The starting design was a 67-residue minibinder that laid two helices and a leading loop against the strands and loops of its target, accessory Sec system protein Asp3 from Agathobacter.

Target sequence: MVNDKWIIRWQEYLKNSYAHGSLMKFLPDGTVEYTNKLMPPGTVIHEWFSKTNHQTNRVEPSLPLIDGESAYSITMNIDYDEMEAAGLMLRIMFYGRYDEVAGSLIVREPHAIFKPPITTYSYSIQLINGGVSKFVFRSLILREASREEYDEDQERIKKIKEHSKKSKAKRRRGEQA

Starting binder sequence: GDEFATFNEETFEVLLELQREIIARARKAAKGGSPDIIEHLRLMEGFFPETERAFAAYLVRKRAAEQ

Structure prediction before any mutation:
């Protein structure tokens, strides 16, 4: 099983980083050591685009093309101290042909499988703070996922939701015991 | 800018879930965590009112748009 795979680096020259109060160290391999103790949960730390933004820069887009007929996997190759908070998350914004919002997705796990909305023409990925003060960003890894991989992941998510409902119902009944 | 201006309801709900996770970690850290972790979590809690105000403003805008 060999699918297209894209390794996405920070790309320092993009002016889409939250720099206020930040200490950023850019390493030769594209790794970024990032520290900011005053970074609220929800802060958008960095953003990547699949389409050139003519208003803000003349820089080539950093994300590959994707389509609504395929599934994709995204992996956060990022290190941080799990004791600090819920860590980091991604927000993926999907846009149609006329830049209308076609959908969005929050990725809270280090690895997720998703299908873009069918009308997707372009997209962006935002790195959002979940409450950490520092991290080492190595890459995002985006690749095409098989239909089987997507279906298995959807079944996993369904089972997790069913277990959560069962535990909640049990707690309500069992609390008097 | 106002980073909250582009957030939808789902994103705000995730942020509120993060607040609950941070509170739980702070309580656990108070029982035996390192001073650095305790200080960090207290700083994060200090940002909660801003997020809550942004969410309240979002709800007002949403309610107005639905009428």
């Amino acid at each position: 099983m060999v699918n297209d795979k894209w390794i996405i680096r920070w790309q320092e020259y993009l002016k889409n980083s939250y720099a206020h109060g930040s200490l950023m160290k850019f390493l030769p391999d594209g790794t970024v050591e990032y520290t900011n103790k005053l970074m609220p949960p929800g802060t958008v730390i960095h953003e990547w685009f699949s389409k050139t933004n003519h208003q803000t820069n003349r820089v080539e887009p950093s994300l590959p093309l994707i389509d609504g007929e395929s599934a994709y996997s995204i992996t956060m190759n990022i290190d941080y101290d799990e004791m600090e908070a819920a860590g980091l998350m991604l927000r993926i914004m999907f846009y149609g042909r006329y830049d209308e919002v076609a959908g969005s997705l929050i990725v809270r796990e280090p690895h997720a499988i998703f299908k873009p909305p069918i009308t997707t023409y372009s997209y962006s990925i935002q790195l959002i703070n979940g409450g950490v003060s520092k991290f080492v960003f190595r890459s995002l890894i985006l690749r095409e996922a098989s239909r089987e991989e997507y279906d298995e992941d959807q079944e996993r998510i369904k089972k997790i939701k069913e277990h959560s409902k069962k535990s909640k119902a049990k707690r309500r009944r069992g609390e008097q015991a | 800018g106002d980073e909250f201006a582009t957030f939808n309801e789902e994103t705000f709900e995730v942020l509120l879930e993060l607040q609950r996770e941070i509170i739980a970690r702070a309580r656990k850290a108070a029982k035996g965590g390192s001073p650095d972790i305790i200080e960090h979590l207290r700083l994060m809690e200090g940002f909660f009112p801003e997020t809550e105000r942004a969410f309240a403003a979002y709800l007002v805008r949403k309610r107005a748009a639905e009428q």

Along the binder's first helix, V14 and L18 rested on the target's M89 and R108, while E17 and E21 formed salt bridges with that arginine. The second helix set H40, M44 and F47 against target loops. All structures and outcomes here were computed rather than measured, and may be mistaken. Each design was compared with the working design, the best so far.

With T11W, the binder was predicted to bind the target far less readily. T11, on the first helix, had hydrogen-bonded to the target's R91, and the variant could not be placed reliably. Tryptophan was probably too bulky for this spot against the strands.

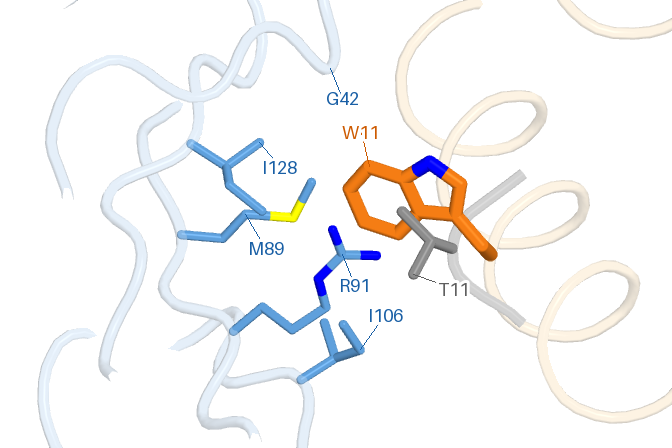
T11W, with the old side chain in gray, the new one in orange, and target residues including M89, R91 and I106 in blue. Each close-up shows one of several predicted models, with close polar atoms joined by dashes; the discussion ignores those that don't recur across predictions.

The H40F variant's predicted affinity decreased sharply. H40 had touched the target's E84, V132 and S133 and hydrogen-bonded to the backbone of its G131. Phenylalanine cannot make that bond, which may be why no dependable complex emerged.

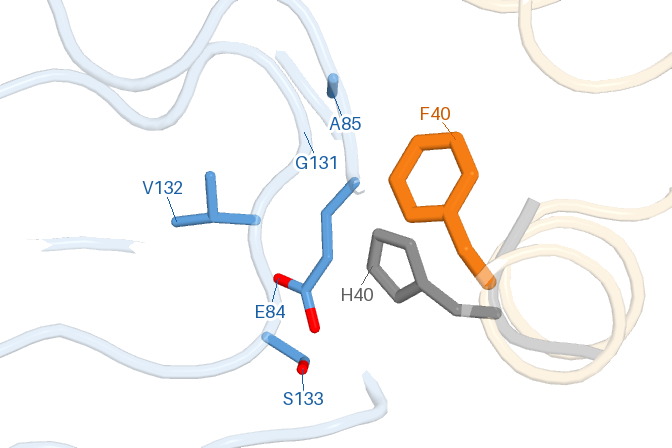
H40F overlaid on the earlier pose, near target E84, G131, V132 and S133.

Adding E10P was expected to make binding much weaker. E10 had only grazed the target's S104 and I106, yet the variant's position became uncertain. Proline lacks a backbone amide hydrogen and may have distorted the first helix.

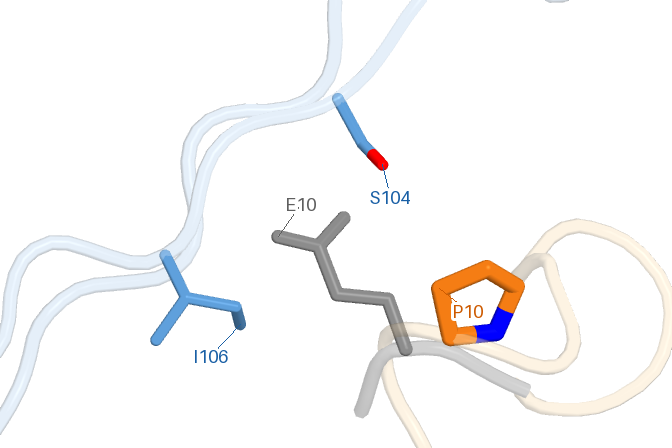
E10P overlaid on the earlier pose, beside target S104 and I106.

Modelled affinity after L18W stood below that of the working design. The leucine had nestled among the target's A86, M89, R108 and G130. No clear binding arrangement was found with tryptophan, whose double ring perhaps fitted that space poorly.

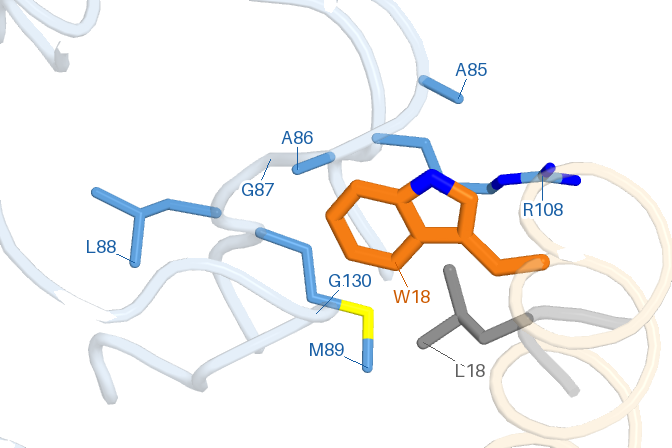
L18W among target A86, M89, R108 and G130.

Evaluating E21W suggested far poorer predicted binding. The replacement removed the charge that had paired with the target's R108, and the binder had no settled placement. The loss of that salt bridge and the added bulk were both plausible causes.

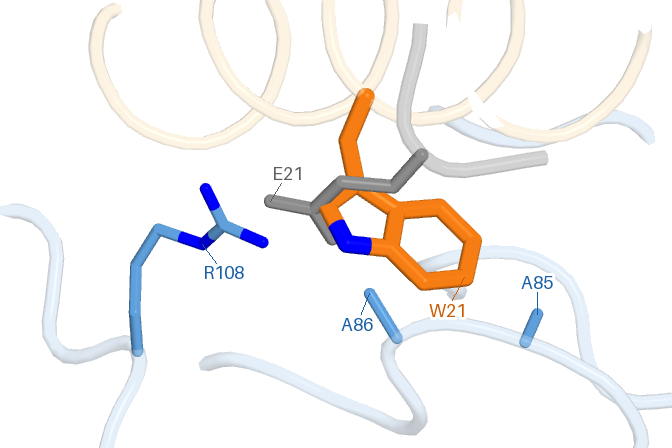
E21W overlaid on the earlier pose, near target A85, A86 and R108.

Carrying E10V, the binder was predicted to engage the target much less readily, and it could not be positioned with confidence. The glutamate's faint contacts did not explain this. Valine, like proline, suits a helix less well than glutamate, so both results may have reflected the binder's own fold.

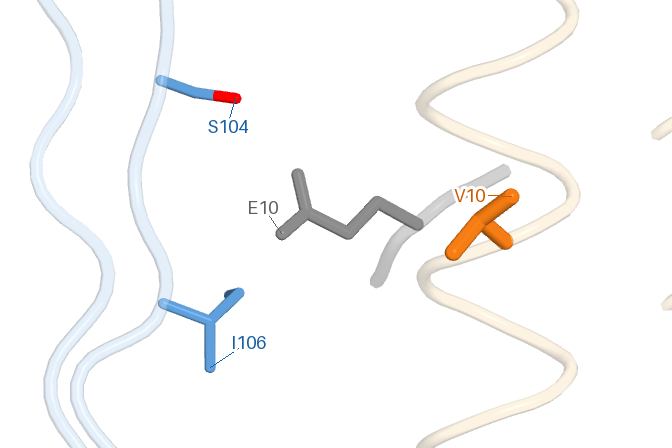
E10V overlaid on the earlier pose, beside target S104 and I106.

The E3I variant's computed affinity increased greatly. In the binder's leading loop, E3 had merely brushed the target's G42, T43 and V44, whereas isoleucine settled against its P40 and G42. A nonpolar side chain probably suited this proline and glycine surface better than a carboxylate, which is costly to remove from water.

Elsewhere, binder T6 added a hydrogen bond to target R91, and binder E10 and L15 gained packing on target I106 and P41, respectively. Binder H40 drew away from target E84 and S133, and binder F47 from target L38. The E3I variant became the working design.

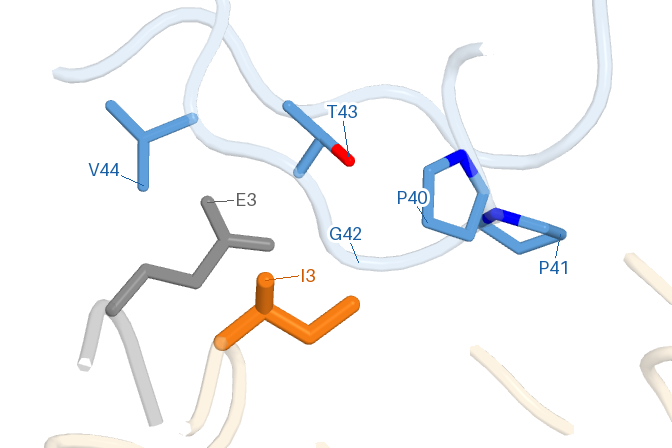
E3I beside target P40, G42, T43 and V44.

Adding D2N and A26L together was expected to weaken binding greatly. D2, in the binder's loop, had made no lasting contact, and A26, on its first helix, had scarcely reached the target's M83. The variant gave no trustworthy complex. The contacts offered no explanation, and this design alone could not separate the two replacements.

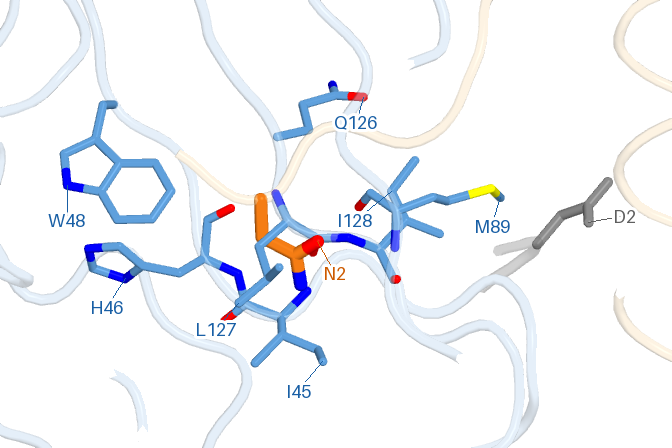
D2N overlaid on the earlier pose, with target I45, H46, W48 and Q126.

Predicted affinity after R25L and H40F stood far below that of the working design. Binder R25 had leaned on target A85, while binder H40 had met target M83 and hydrogen-bonded to the backbone of G131. With both side chains nonpolar, the binder's placement was unresolved. H40F had been harmful alone, so the part played by R25L remained unknown.

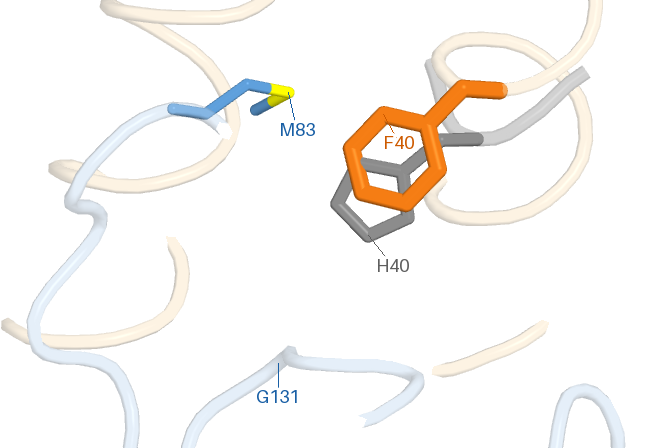
H40F overlaid on the earlier pose, near target M83 and G131.

Modelling F7Y suggested much poorer binding. F7, in the binder's loop, had lain against the target's G42. Tyrosine hydrogen-bonded to that glycine's backbone and touched target R91, and binder H40 regained target E84 and S133. However, the binder's I3, E10 and L15 lost their respective contacts with target G42, I106 and P41, all of which had arrived with E3I. Accommodating the hydroxyl may have shifted the loop at the expense of more useful packing.

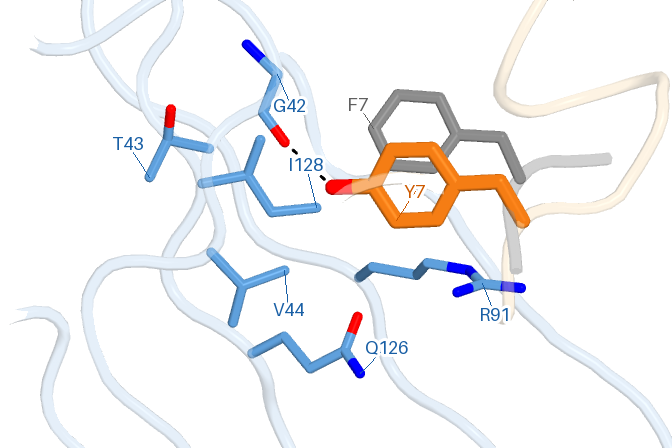
F7Y near target G42, V44 and R91.

With T11M, the binder was predicted to bind less readily. In the working design, T11 rested on the target's I106, and methionine extended to its M89 and I128 as well. Binder I22 and H40 also gained contacts, but binder N8 lost its hydrogen bond to target S104, and binder I3 and L15 parted from target G42 and P41. Taken with T11W, this suggested that a large side chain here displaced its neighbours.

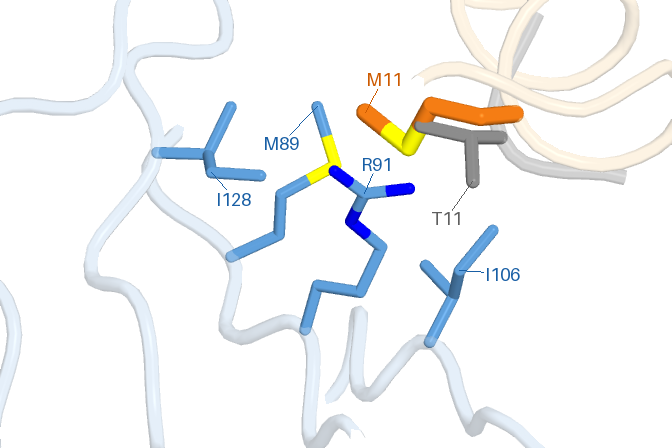
T11M against target M89, I106 and I128.

The Q19L variant's predicted affinity was roughly maintained. From the first helix, glutamine and leucine both touched the target's P41. Binder L18 gained target G87, while binder E17 and M44 lost packing on target R108 and P41. The amide seemed dispensable, but leucine offered no clear advantage and was not kept.

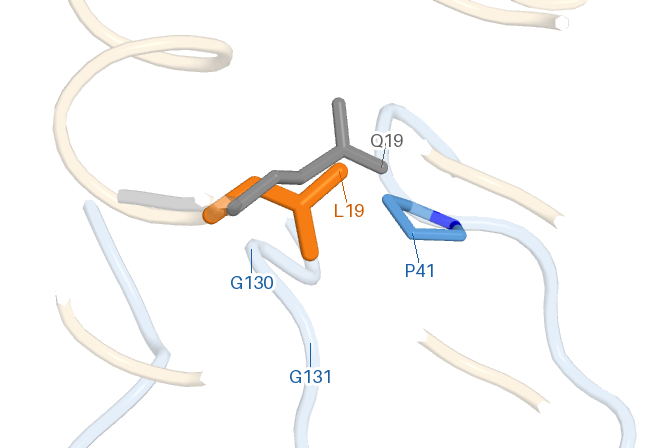
Q19L near target P41, G130 and G131.

Adding F47V was expected to make binding far weaker. The phenylalanine on the second helix had covered the target's P40 and P41, whereas valine reached only P41. Binder L18 and I22 picked up target G87, but binder N8 lost its bond to target S104, and binder Q19 left target P41. Aromatic rings stack well on prolines, and valine probably could not supply so broad a surface.

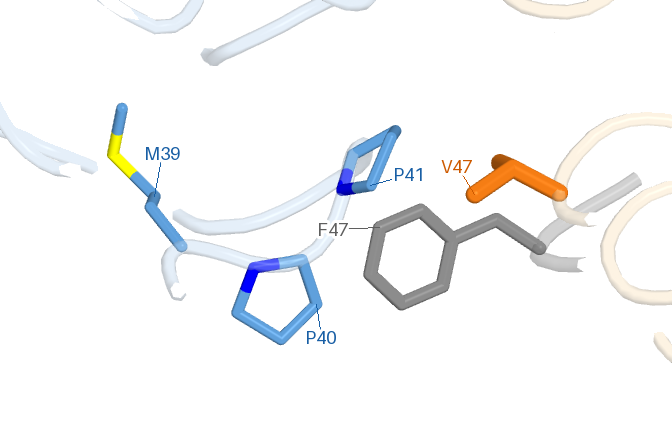
F47V beside target M39, P40 and P41.

Computed affinity after L18V and H40V fell far below that of the working design. Binder L18 had pressed on target M89 and R108, and binder H40 had bonded to the backbone of target G131. The variant had no convincing placement. Shorter reach, the lost hydrogen bond or valine's weak preference for helices could each have contributed.

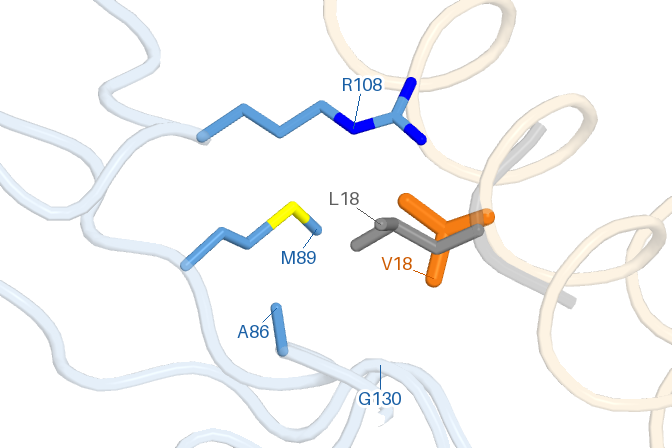
L18V overlaid on the earlier pose, among target A86, M89, R108 and G130.

Evaluating A26L alone suggested better predicted binding. Alanine had only skimmed the target's M83, and leucine itself made no persistent target contact. The binder's F7, L18 and I22 gained packing on target R91, G87 and G130, respectively, while its I3 and E17 lost packing on target P40 and R108. The benefit was probably indirect, perhaps through the seating of the first helix. A26L joined E3I in the working design, and its result pointed to D2N as the liability in the earlier pair.

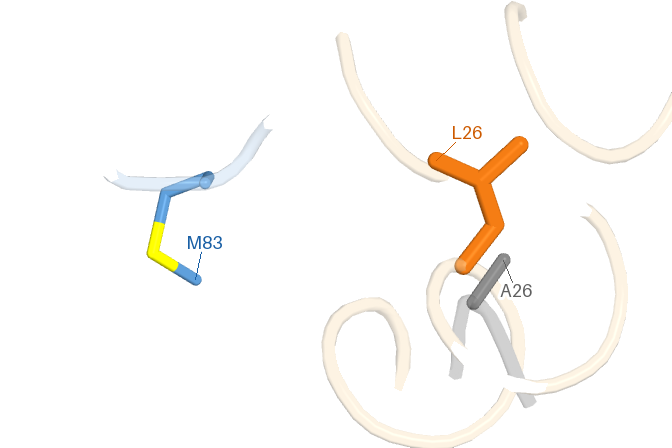
A26L near target M83.

With L18Y and I22T, the binder was predicted to bind about as before. Tyrosine kept the leucine's contacts with target G87, R108 and G130 and added A86, L88 and M89. A helical turn away, threonine kept the isoleucine's contact with target G131, traded G130 for A85, and hydrogen-bonded to the backbone of A86. Binder R25 also gained bonds to the target backbone, but binder E21 lost its salt bridge with target R108. Gains and losses apparently cancelled, and the pair was not carried forward.

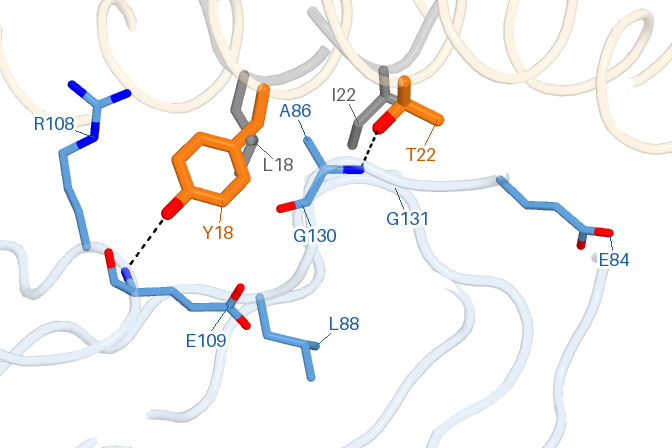
L18Y and I22T near target A86, L88, R108, G130 and G131.

For the variant with L18I and H40R, predicted affinity increased. Isoleucine retained the leucine's contacts with target G87, R108 and G130 and added M89. Arginine gave up the histidine's bond to target G131 and its packing on V132 and S133, forming salt bridges with target D81 and E84 instead. Binder R25 also gained hydrogen bonds to the backbone of target M83 and A85.

A long, positive side chain plausibly suited this acidic loop, offering a polar interaction that phenylalanine and valine could not. Neither replacement was tried alone, so the credit belonged to the pair, and both entered the working design.

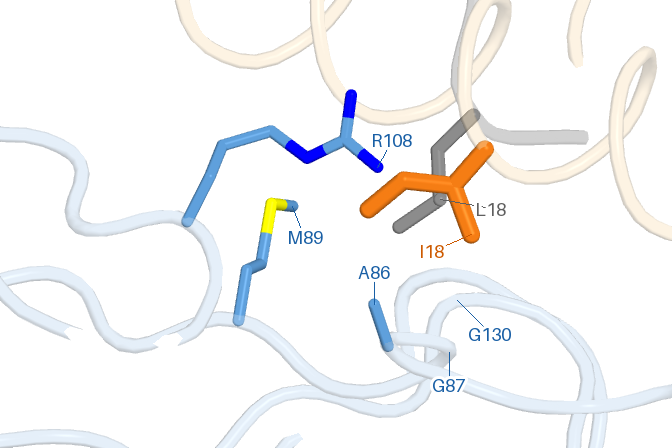
L18I among target G87, M89, R108 and G130.

Adding E17D and L43I was expected to leave binding essentially unchanged. The shorter aspartate hardly reached the target's R108, with which glutamate had formed a salt bridge. On the second helix, isoleucine met target L38 just as leucine had, and binder F47 gained target M39. The salt bridge was perhaps of modest value, or its loss was offset. Neither replacement was kept.

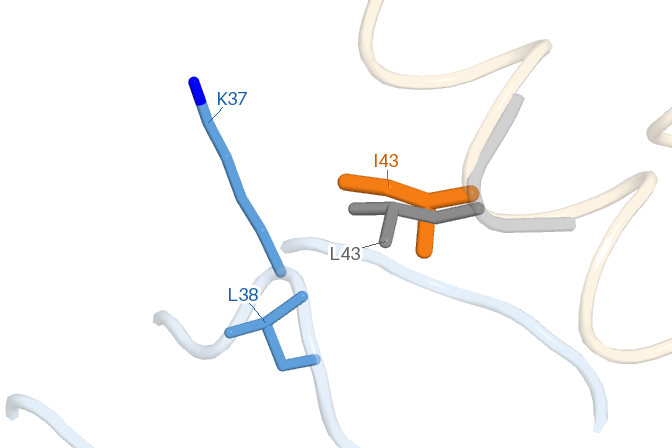
L43I beside target K37 and L38.

The best design overall carried E3I, L18I, A26L and H40R. It was predicted to bind far better than the starting design, and its interface was modelled with confidence.

Final binder sequence: GDIFATFNEETFEVLLEIQREIIARLRKAAKGGSPDIIERLRLMEGFFPETERAFAAYLVRKRAAEQ

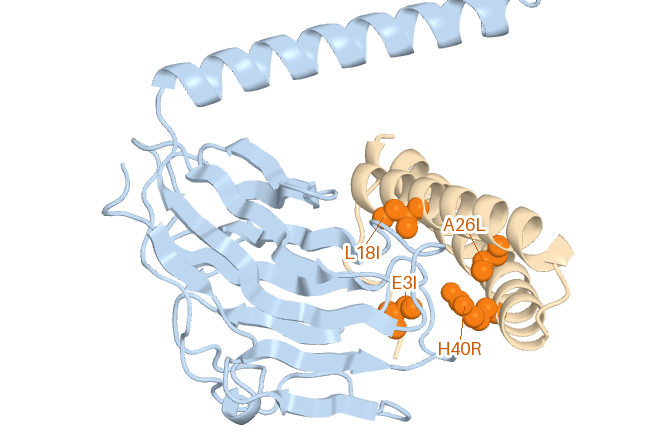
The final complex, with the target in pale blue, the binder in pale orange, and side chains that differ from the start as orange spheres.

The predictions favored nonpolar cover for the target's P40, P41 and G42, supplied by the binder's I3, F7, L15, M44 and F47. Against the target's strands, they favored a small threonine at binder position 11 and aliphatic side chains at 14 and 18, although tyrosine at 18 was tolerated alongside T22. Binder glutamates paired with target R108, with E21 and E17 each able to lose that bridge when other contacts were gained. At the target's acidic loop, the preferred design offered R40 to D81 and E84, a choice tested only with I18, while its R25, L26 and I37 gathered around target M83.

The predictions disfavored proline or valine at binder position 10, large side chains at 11, tryptophan at 18 or 21, tyrosine at 7, phenylalanine at 40, valine at 47 and probably asparagine at 2. Extra contacts at one position were not favored when they came at the cost of the packing around the binder's leading loop.